# Designing a minibinder against CheW

The binder covers a patch of the chemotaxis protein CheW where several strands, bearing exposed hydrophobic side chains, meet neighboring loops. It is a helical protein of 68 residues that lays its first two helices across this surface. Every structure and binding outcome here is predicted, not measured.

Target: MNRAGSYATFYVGKFFFGIPIAVGVEVTKGQEVTPVPLGPKEVAGFFNLRGQIVTAINMRTRLNLSQDPNDADSLSIFFQDQDHLFALLVDRVGDFTEVTEQTFEETPSNLDSNARELIVGVHKLADKLLLVLDTHKIVAGIDLVQN

Starting binder: NREADERRARAVLRFVARLQRMPPETQEFFFEVLPELLRRYPDDGEGFLREFARAYRERGLELPPEFQ

Predicted starting complex, target first:
């Protein structure tokens, strides 16, 4: 698998994540999410992206983190899985980051288990660890969305 | 109770998943009706889905075959 390329990066709690740009559709700010009570706790709701329904996933909830009461800036990173559009609601968006396979490492065994379950590996950067998010693992935790 | 809530949540997600395969105007209508139906049927997923399908039919919008 090619692990080099450009990544859309973002922060959730203390974690620094990235997804390949080829998977991500776009990054937007201030989306108004229509909440859906009774949905899985990780699903914040739905919003309209140019006529398409996007399922919004609260990444703090997905990672079993408490909500940050001072995080007023809700940012979305979009990706598509098959015919479905998803958005990750994250704490902060980082820079687009170019990486090579030279920095890639398999998931550390001592990484927090909630984060380990969602990644394919890591990039060891100069000053931080980039957790390579597996979008399929994100959506697999949301029952029946792909059916 | 928890089991009932989970069944309703799955029904809602399955319905949305099917809408996501439809044309954009069909998907946009979701947001025209969703807030009112959520307000009226906060704990009744079956009622929500029934009235949602009714709103689509009354608007003349095509639904997936399994809803017709």
């Amino acid at each position: 698998m090619n692990r080099a390329g450009s990544y859309a990066t973002f922060y959730v709690g203390k974690f620094f994540f990235g997804i390949p740009i080829a998977v991500g559709v776009e990054v937007t700010k201030g989306q108004e999410v229509t909440p859906v009570p009774l949905g899985p706790k990780e699903v914040a709701g739905f919003f309209n992206l140019r006529g398409q329904i996007v399922t919004a996933i609260n990444m703090r909830t997905r990672l079993n983190l408490s909500q940050d009461p001072n995080d007023a800036d809700s940012l979305s990173i979009f990706f598509q899985d098959q015919d479905h559009l998803f958005a990750l609601l994250v704490d902060r968006v980082g820079d687009f980051t170019e990486v090579t396979e030279q920095t890639f490492e398999e998931t550390p065994s001592n990484l927090d288990s909630n984060a380990r379950e969602l990644i394919v590996g890591v990039h060891k950067l100069a000053d931080k660890l980039l957790l390579v998010l597996d979008t399929h693992k994100i959506v697999a935790g949301i029952d029946l969305v792909q059916n | 109770n928890r089991e009932a809530d989970e069944r309703r949540a799955r029904a809602v997600l399955r319905f949305v998943a099917r809408l996501q395969r439809m044309p954009p105007e069909t998907q946009e209508f979701f947001f025209e009706v969703l807030p009112e139906l959520l307000r009226r049927y906060p704990d009744d997923g079956e009622g929500f889905l029934r009235e949602f399908a009714r709103a689509y039919r009354e608007r003349g919008l095509e639904l997936p075959p399994e809803f017709q």

Each round applies substitutions to the parent, the best design so far. A variant is carried forward only if it improves on that parent.

## Round 1

D5N/R10A/V16I alters helix 1. D5 has no lasting contact, R10 forms a salt bridge with target D143, and V16 rests on target F46 and I53. With these substitutions, the binder may well bind less avidly, according to the prediction. It cannot be placed reliably, so its new contacts are unknown. The lost charge pair and the bulkier residue 16 are both suspects.

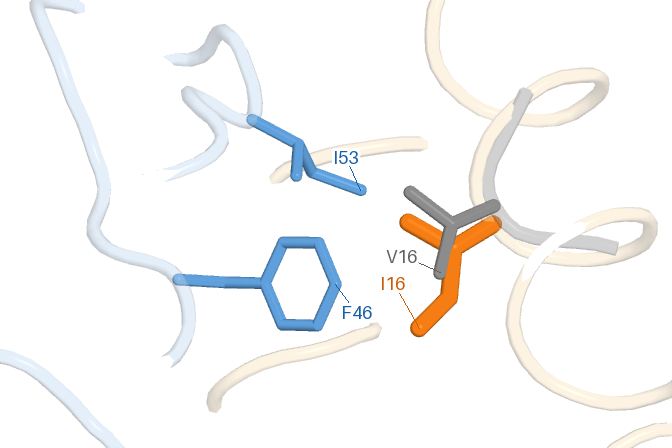
V16I beside target F46 and I53, with the old side chain gray, the new one orange and target residues blue. In every panel, a dashed line is a polar contact in that particular model; the discussion ignores those that don't recur across predictions.

## Round 2

In Q20A/P24A/A55V, Q20 of helix 1 hydrogen-bonds to target H84 and the I53 backbone. P24 of helix 2 grazes target G51, and A55 of helix 3 lies outside the interface. The combination is predicted to strongly disfavor complex formation. No dependable pose emerges. Alanine cannot make glutamine's side-chain hydrogen bonds, though the other substitutions may also contribute.

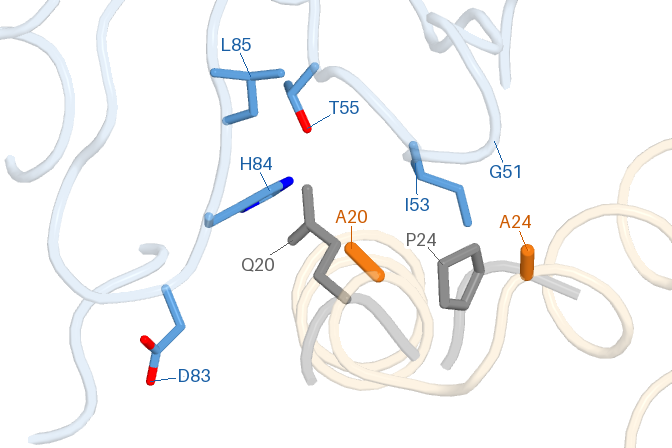
Q20A and P24A with target G51, I53 and H84.

## Round 3

R8K/L13I/Q20E changes R8, which has no regular partner, L13, which lies against target P40 and F46, and the hydrogen-bonding Q20. The predicted change in binding is a large decrease, and the pose is uncertain. Charged glutamate lacks glutamine's hydrogen-bond donor, and isoleucine branches closer to the backbone than leucine. Either could spoil the fit.

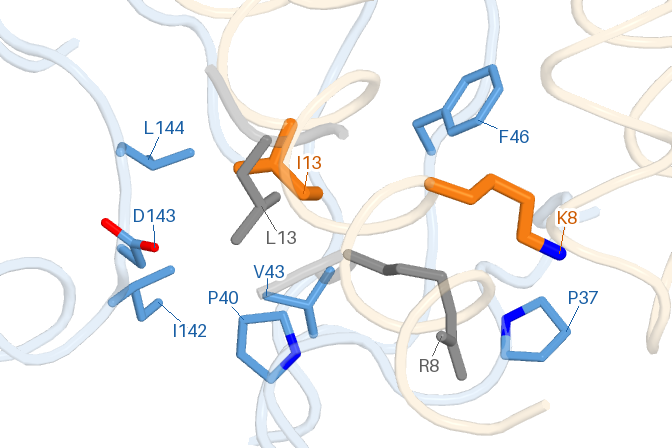
L13I and R8K with target P37, P40 and F46.

## Round 4

R10N/R21Y/F30I replaces R10, paired with target D143; R21, against target D83; and F30 of helix 2, on target F46 and I53. In the prediction, this binder appears to underperform the parent, and its placement is unresolved. It gives up positive charge near acidic residues and an aromatic ring, and these effects cannot be separated.

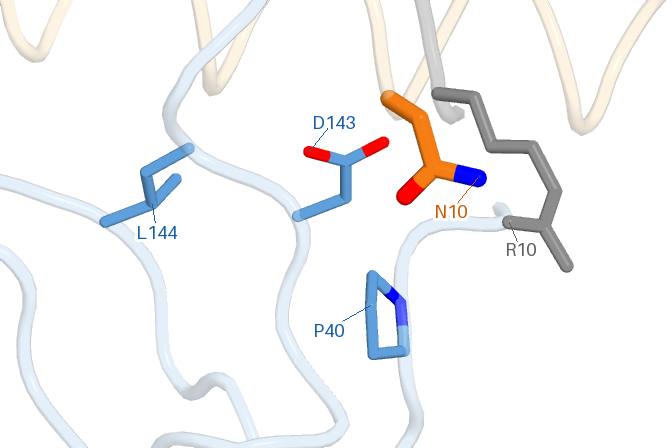
R10N near target P40, D143 and L144.

## Round 5

D5N/P24A/F30Y pairs two peripheral positions with F30, which covers target F46 and I53. The binder is expected to bind far less avidly. Without a trustworthy pose, we can only suspect that tyrosine's hydroxyl suits this nonpolar spot poorly, or that proline helps shape the start of helix 2.

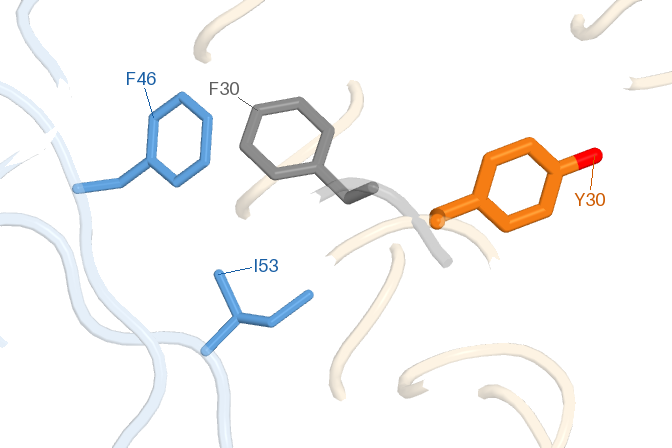
F30Y beside target F46 and I53.

## Round 6

R10A/Q20A/E66D changes R10, the partner of target D143; Q20, bonded to target I53 and H84; and E66, a loop residue outside the interface. The trio likely disfavors complex formation, by the prediction. The binder's position is unclear, plausibly because both alanines remove polar anchors.

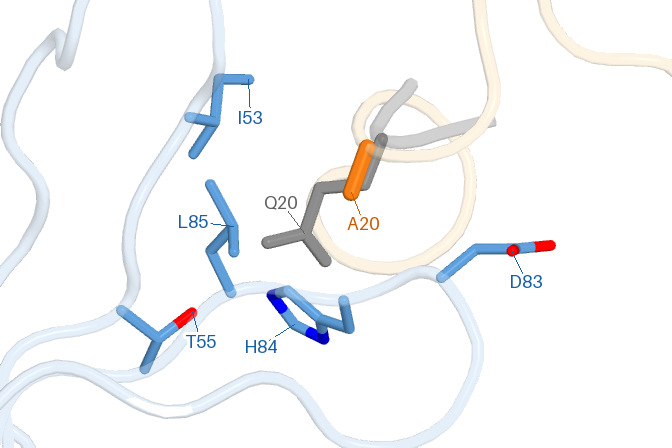
Q20A with target I53, T55 and H84.

## Round 7

A17V/Q20A/E28R involves A17, against target H84, along with Q20 and E28, which sits in helix 2 against target G51. The computed effect is a decrease in binding. No reliable complex is found. Valine could crowd the histidine, but the other substitutions confound that reading.

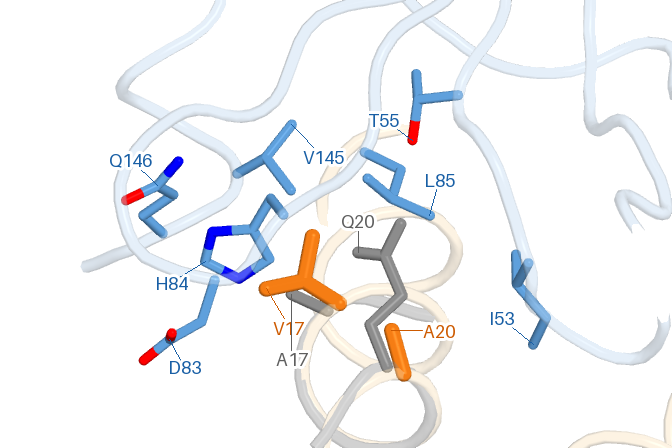
Q20A and A17V near target I53, H84 and L85.

## Round 8

E28R alone reverses the charge of the residue touching target G51. With it in place, the binder is predicted to fall far short of the parent, with no settled pose. Repulsion from nearby target R50 is conceivable, but the contacts do not establish a cause.

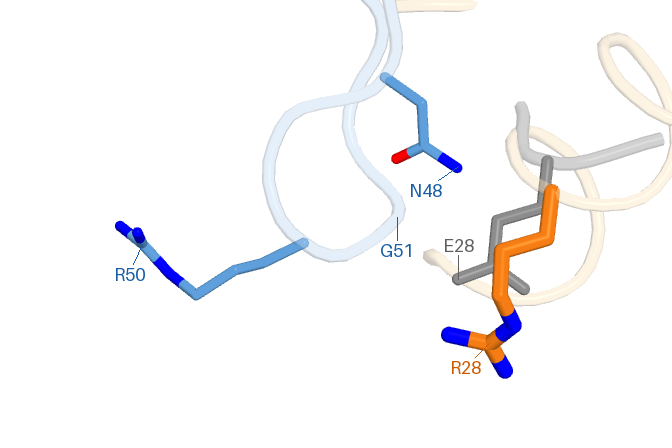
E28R with target N48, R50 and G51.

## Round 9

V16I alone adds one carbon to the side chain resting on target F46 and I53. The modelled binder may well bind much less avidly, and it cannot be docked with confidence. The space here seems to have little room to spare, which would also fit round 1.

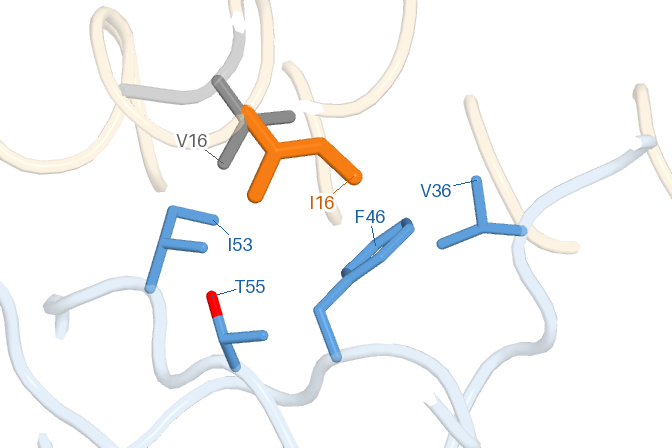
V16I among target V36, F46, I53 and T55.

## Round 10

V16I/Q20S/E28R changes residues touching target F46, I53, H84 and G51. The prediction is that it strongly disfavors complex formation. The pose is again undetermined. V16I and E28R each hurt this parent alone, so we learn little about serine.

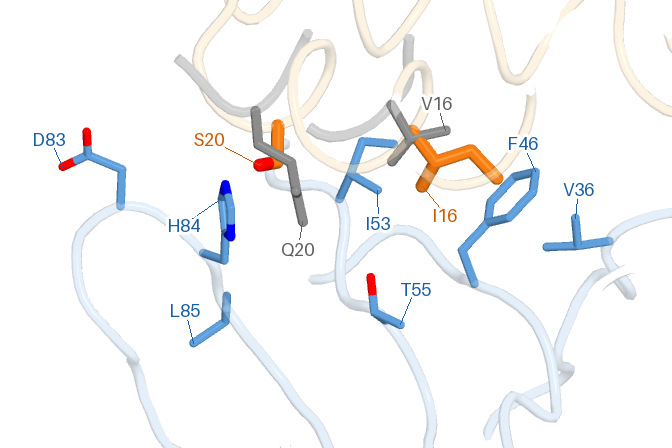
Q20S and V16I with target F46, I53 and H84.

## Round 11

L13M replaces the helix 1 leucine lying against target P40 and F46. The predicted change in binding is a large increase, and this variant becomes the parent. M13 keeps both contacts and also reaches target V43 and I142, while binder A9 gains contact with target P40. Long, flexible and unbranched, methionine probably fills this hydrophobic recess better than leucine does.

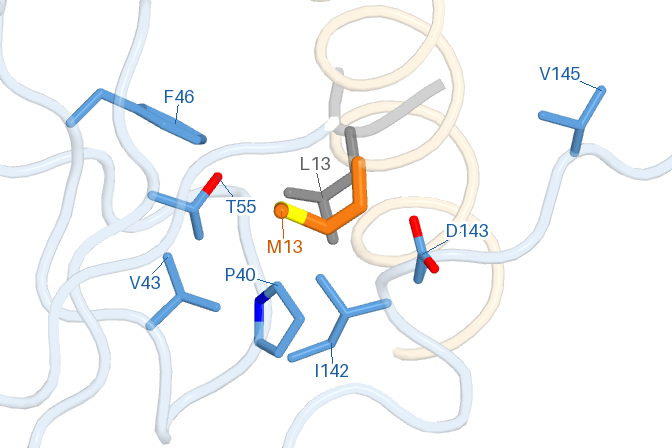
L13M among target P40, V43, F46 and I142.

## Round 12

P35Q replaces a helix 2 proline that has no consistent partner. The binder appears, in the prediction, to underperform the new parent by far. Q35 hydrogen-bonds to target T34, and binder P24 settles on target G51. However, binder A9, V12 and M13 lose target P40, L38 and I142, respectively. Removing the proline may reshape the helix and shift the binder, at a cost the new bond does not repay.

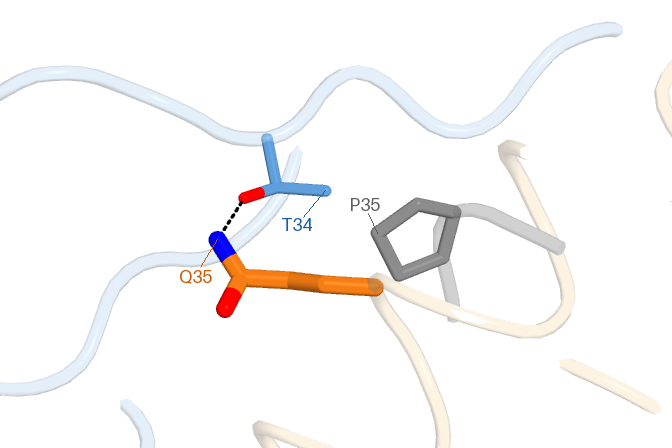
P35Q beside target T34.

## Round 13

R14T/F30M/G45F changes R14, against target Q146; F30, on target F46 and I53; and G45 of helix 3, which brushes target L38. Binding is expected to be far less avid, and no credible pose results. Shortening R14, losing the ring at 30 or adding bulk at 45 could each be responsible.

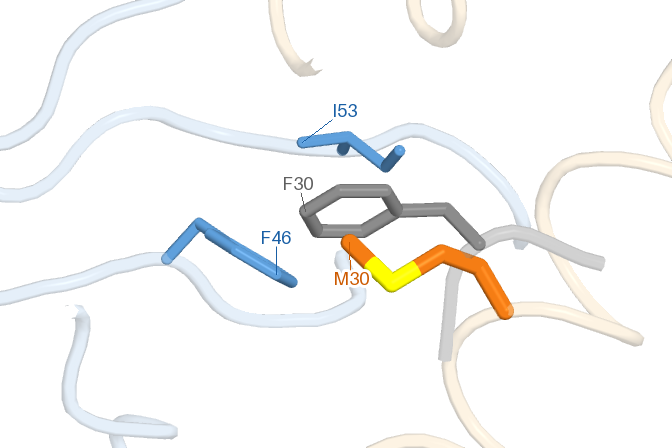
F30M beside target F46 and I53.

## Round 14

Q20A now stands alone. In this parent, Q20 hydrogen-bonds to target H84 and the backbones of I53 and L85. The substitution is predicted to disfavor complex formation. A20 retains only a contact with target H84, and binder R8 loses target L38. The lost hydrogen bonds probably explain the decline.

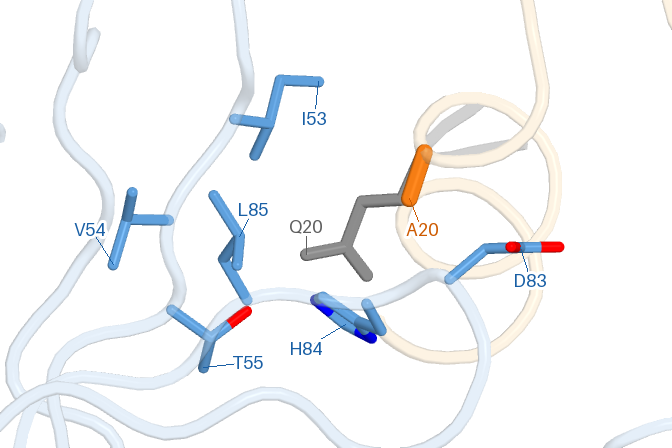
Q20A with target I53, H84 and L85.

## Round 15

E28D shortens a side chain that only skims target N48 and G51. The computed change in binding is a large decrease. D28 gains a hydrogen bond to target N48, but binder M13 loses target I142. Aspartate's poor helix propensity may matter, though the contacts hardly explain so large a drop.

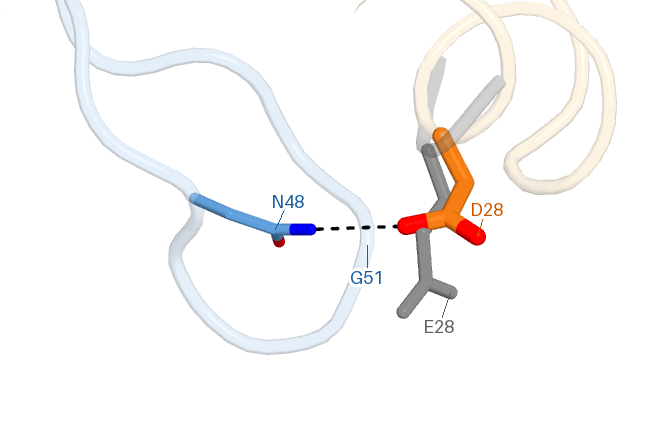
E28D with target N48 and G51.

## Round 16

R21A/E28R/P35Q changes R21, here salt-bridged to target D83; E28, skimming target N48 and G51; and the noncontacting P35. The binder is predicted to outbind the parent, and all three substitutions are carried forward.

A21 and R28 make only glancing contacts, while Q35 hydrogen-bonds to target T34. Helix 1 changes its contacts: binder D5 and A9 meet target L38, A9 leaves G39 and P40, and binder R8 trades target L38 for P37. E28R and P35Q each hurt alone, E28R in an earlier parent, and R21A was never isolated. The gain may come from a collective reseating, so no single substitution earns the credit.

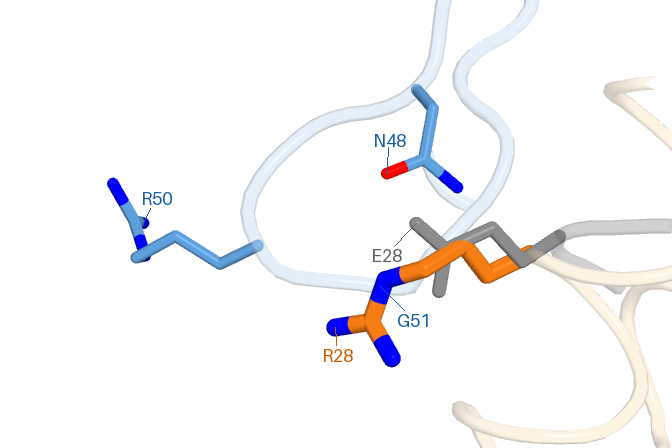
E28R with target N48, R50 and G51.

## Round 17

In Q20M/A21Q/F29R, Q20 hydrogen-bonds to target T55 and the I53 backbone, A21 grazes target D83, and F29 makes no sustained contact. The modelled binder may well bind far less avidly. M20 touches target F46, I53, V54 and H84 but forms no hydrogen bonds, while Q21 and R29 add no contacts. Binder R10 and R14 lose hydrogen bonds to target Q146 and V145, and binder M13 loses target V36. Nonpolar contact seems a poor replacement for glutamine's bonds, although F29R could also disturb the fold.

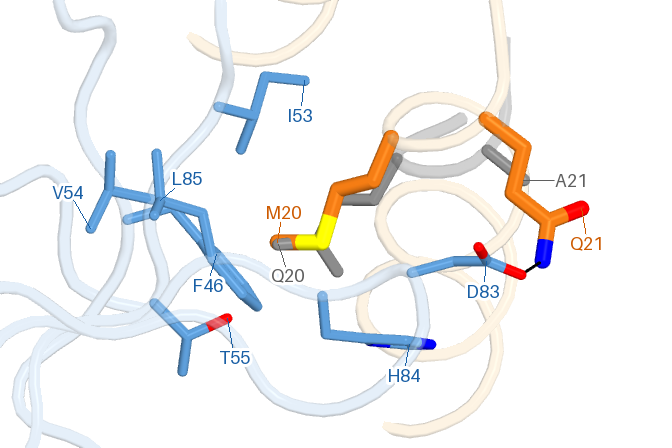
Q20M and A21Q with target I53, T55, D83 and H84.

## What this target wants

The best design is the round 16 variant, carrying L13M/R21A/E28R/P35Q. It is predicted to bind far better than the start, with a confidently modelled interface.

Final binder: NREADERRARAVMRFVARLQAMPPETQRFFFEVLQELLRRYPDDGEGFLREFARAYRERGLELPPEFQ

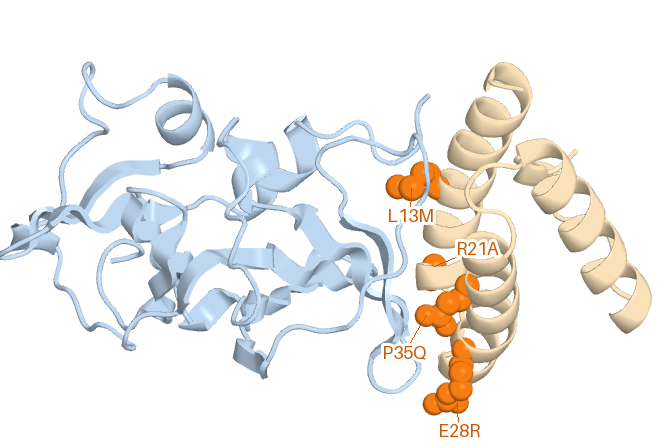
The final complex, with the target pale blue, the binder pale orange and side chains that differ from the start as orange spheres.

The predictions favor a closely fitted hydrophobic center on target F46 and I53. Binder position 13 does best with flexible methionine, which also reaches target V36, P40, V43 and L144. Position 16 prefers valine to isoleucine. Binder L19 and F31 complete this cover, though neither was varied. Every variant replacing binder F30 fared worse, always alongside other substitutions.

Around that center, the predictions favor polar side chains that meet the target's backbone. Binder Q20 and Q27 hydrogen-bond to target I53, and binder R14 to target V145 and Q146. Glutamine at 20 is the best supported of these, since no variant replacing it improved.

Avoid extra bulk at 16, loss of the amide at 20 and aspartate at 28. Judge binder positions 21, 28 and 35 together: alanine, arginine and glutamine are favored there as a set, and an added hydrogen bond at the rim does not by itself improve predicted binding.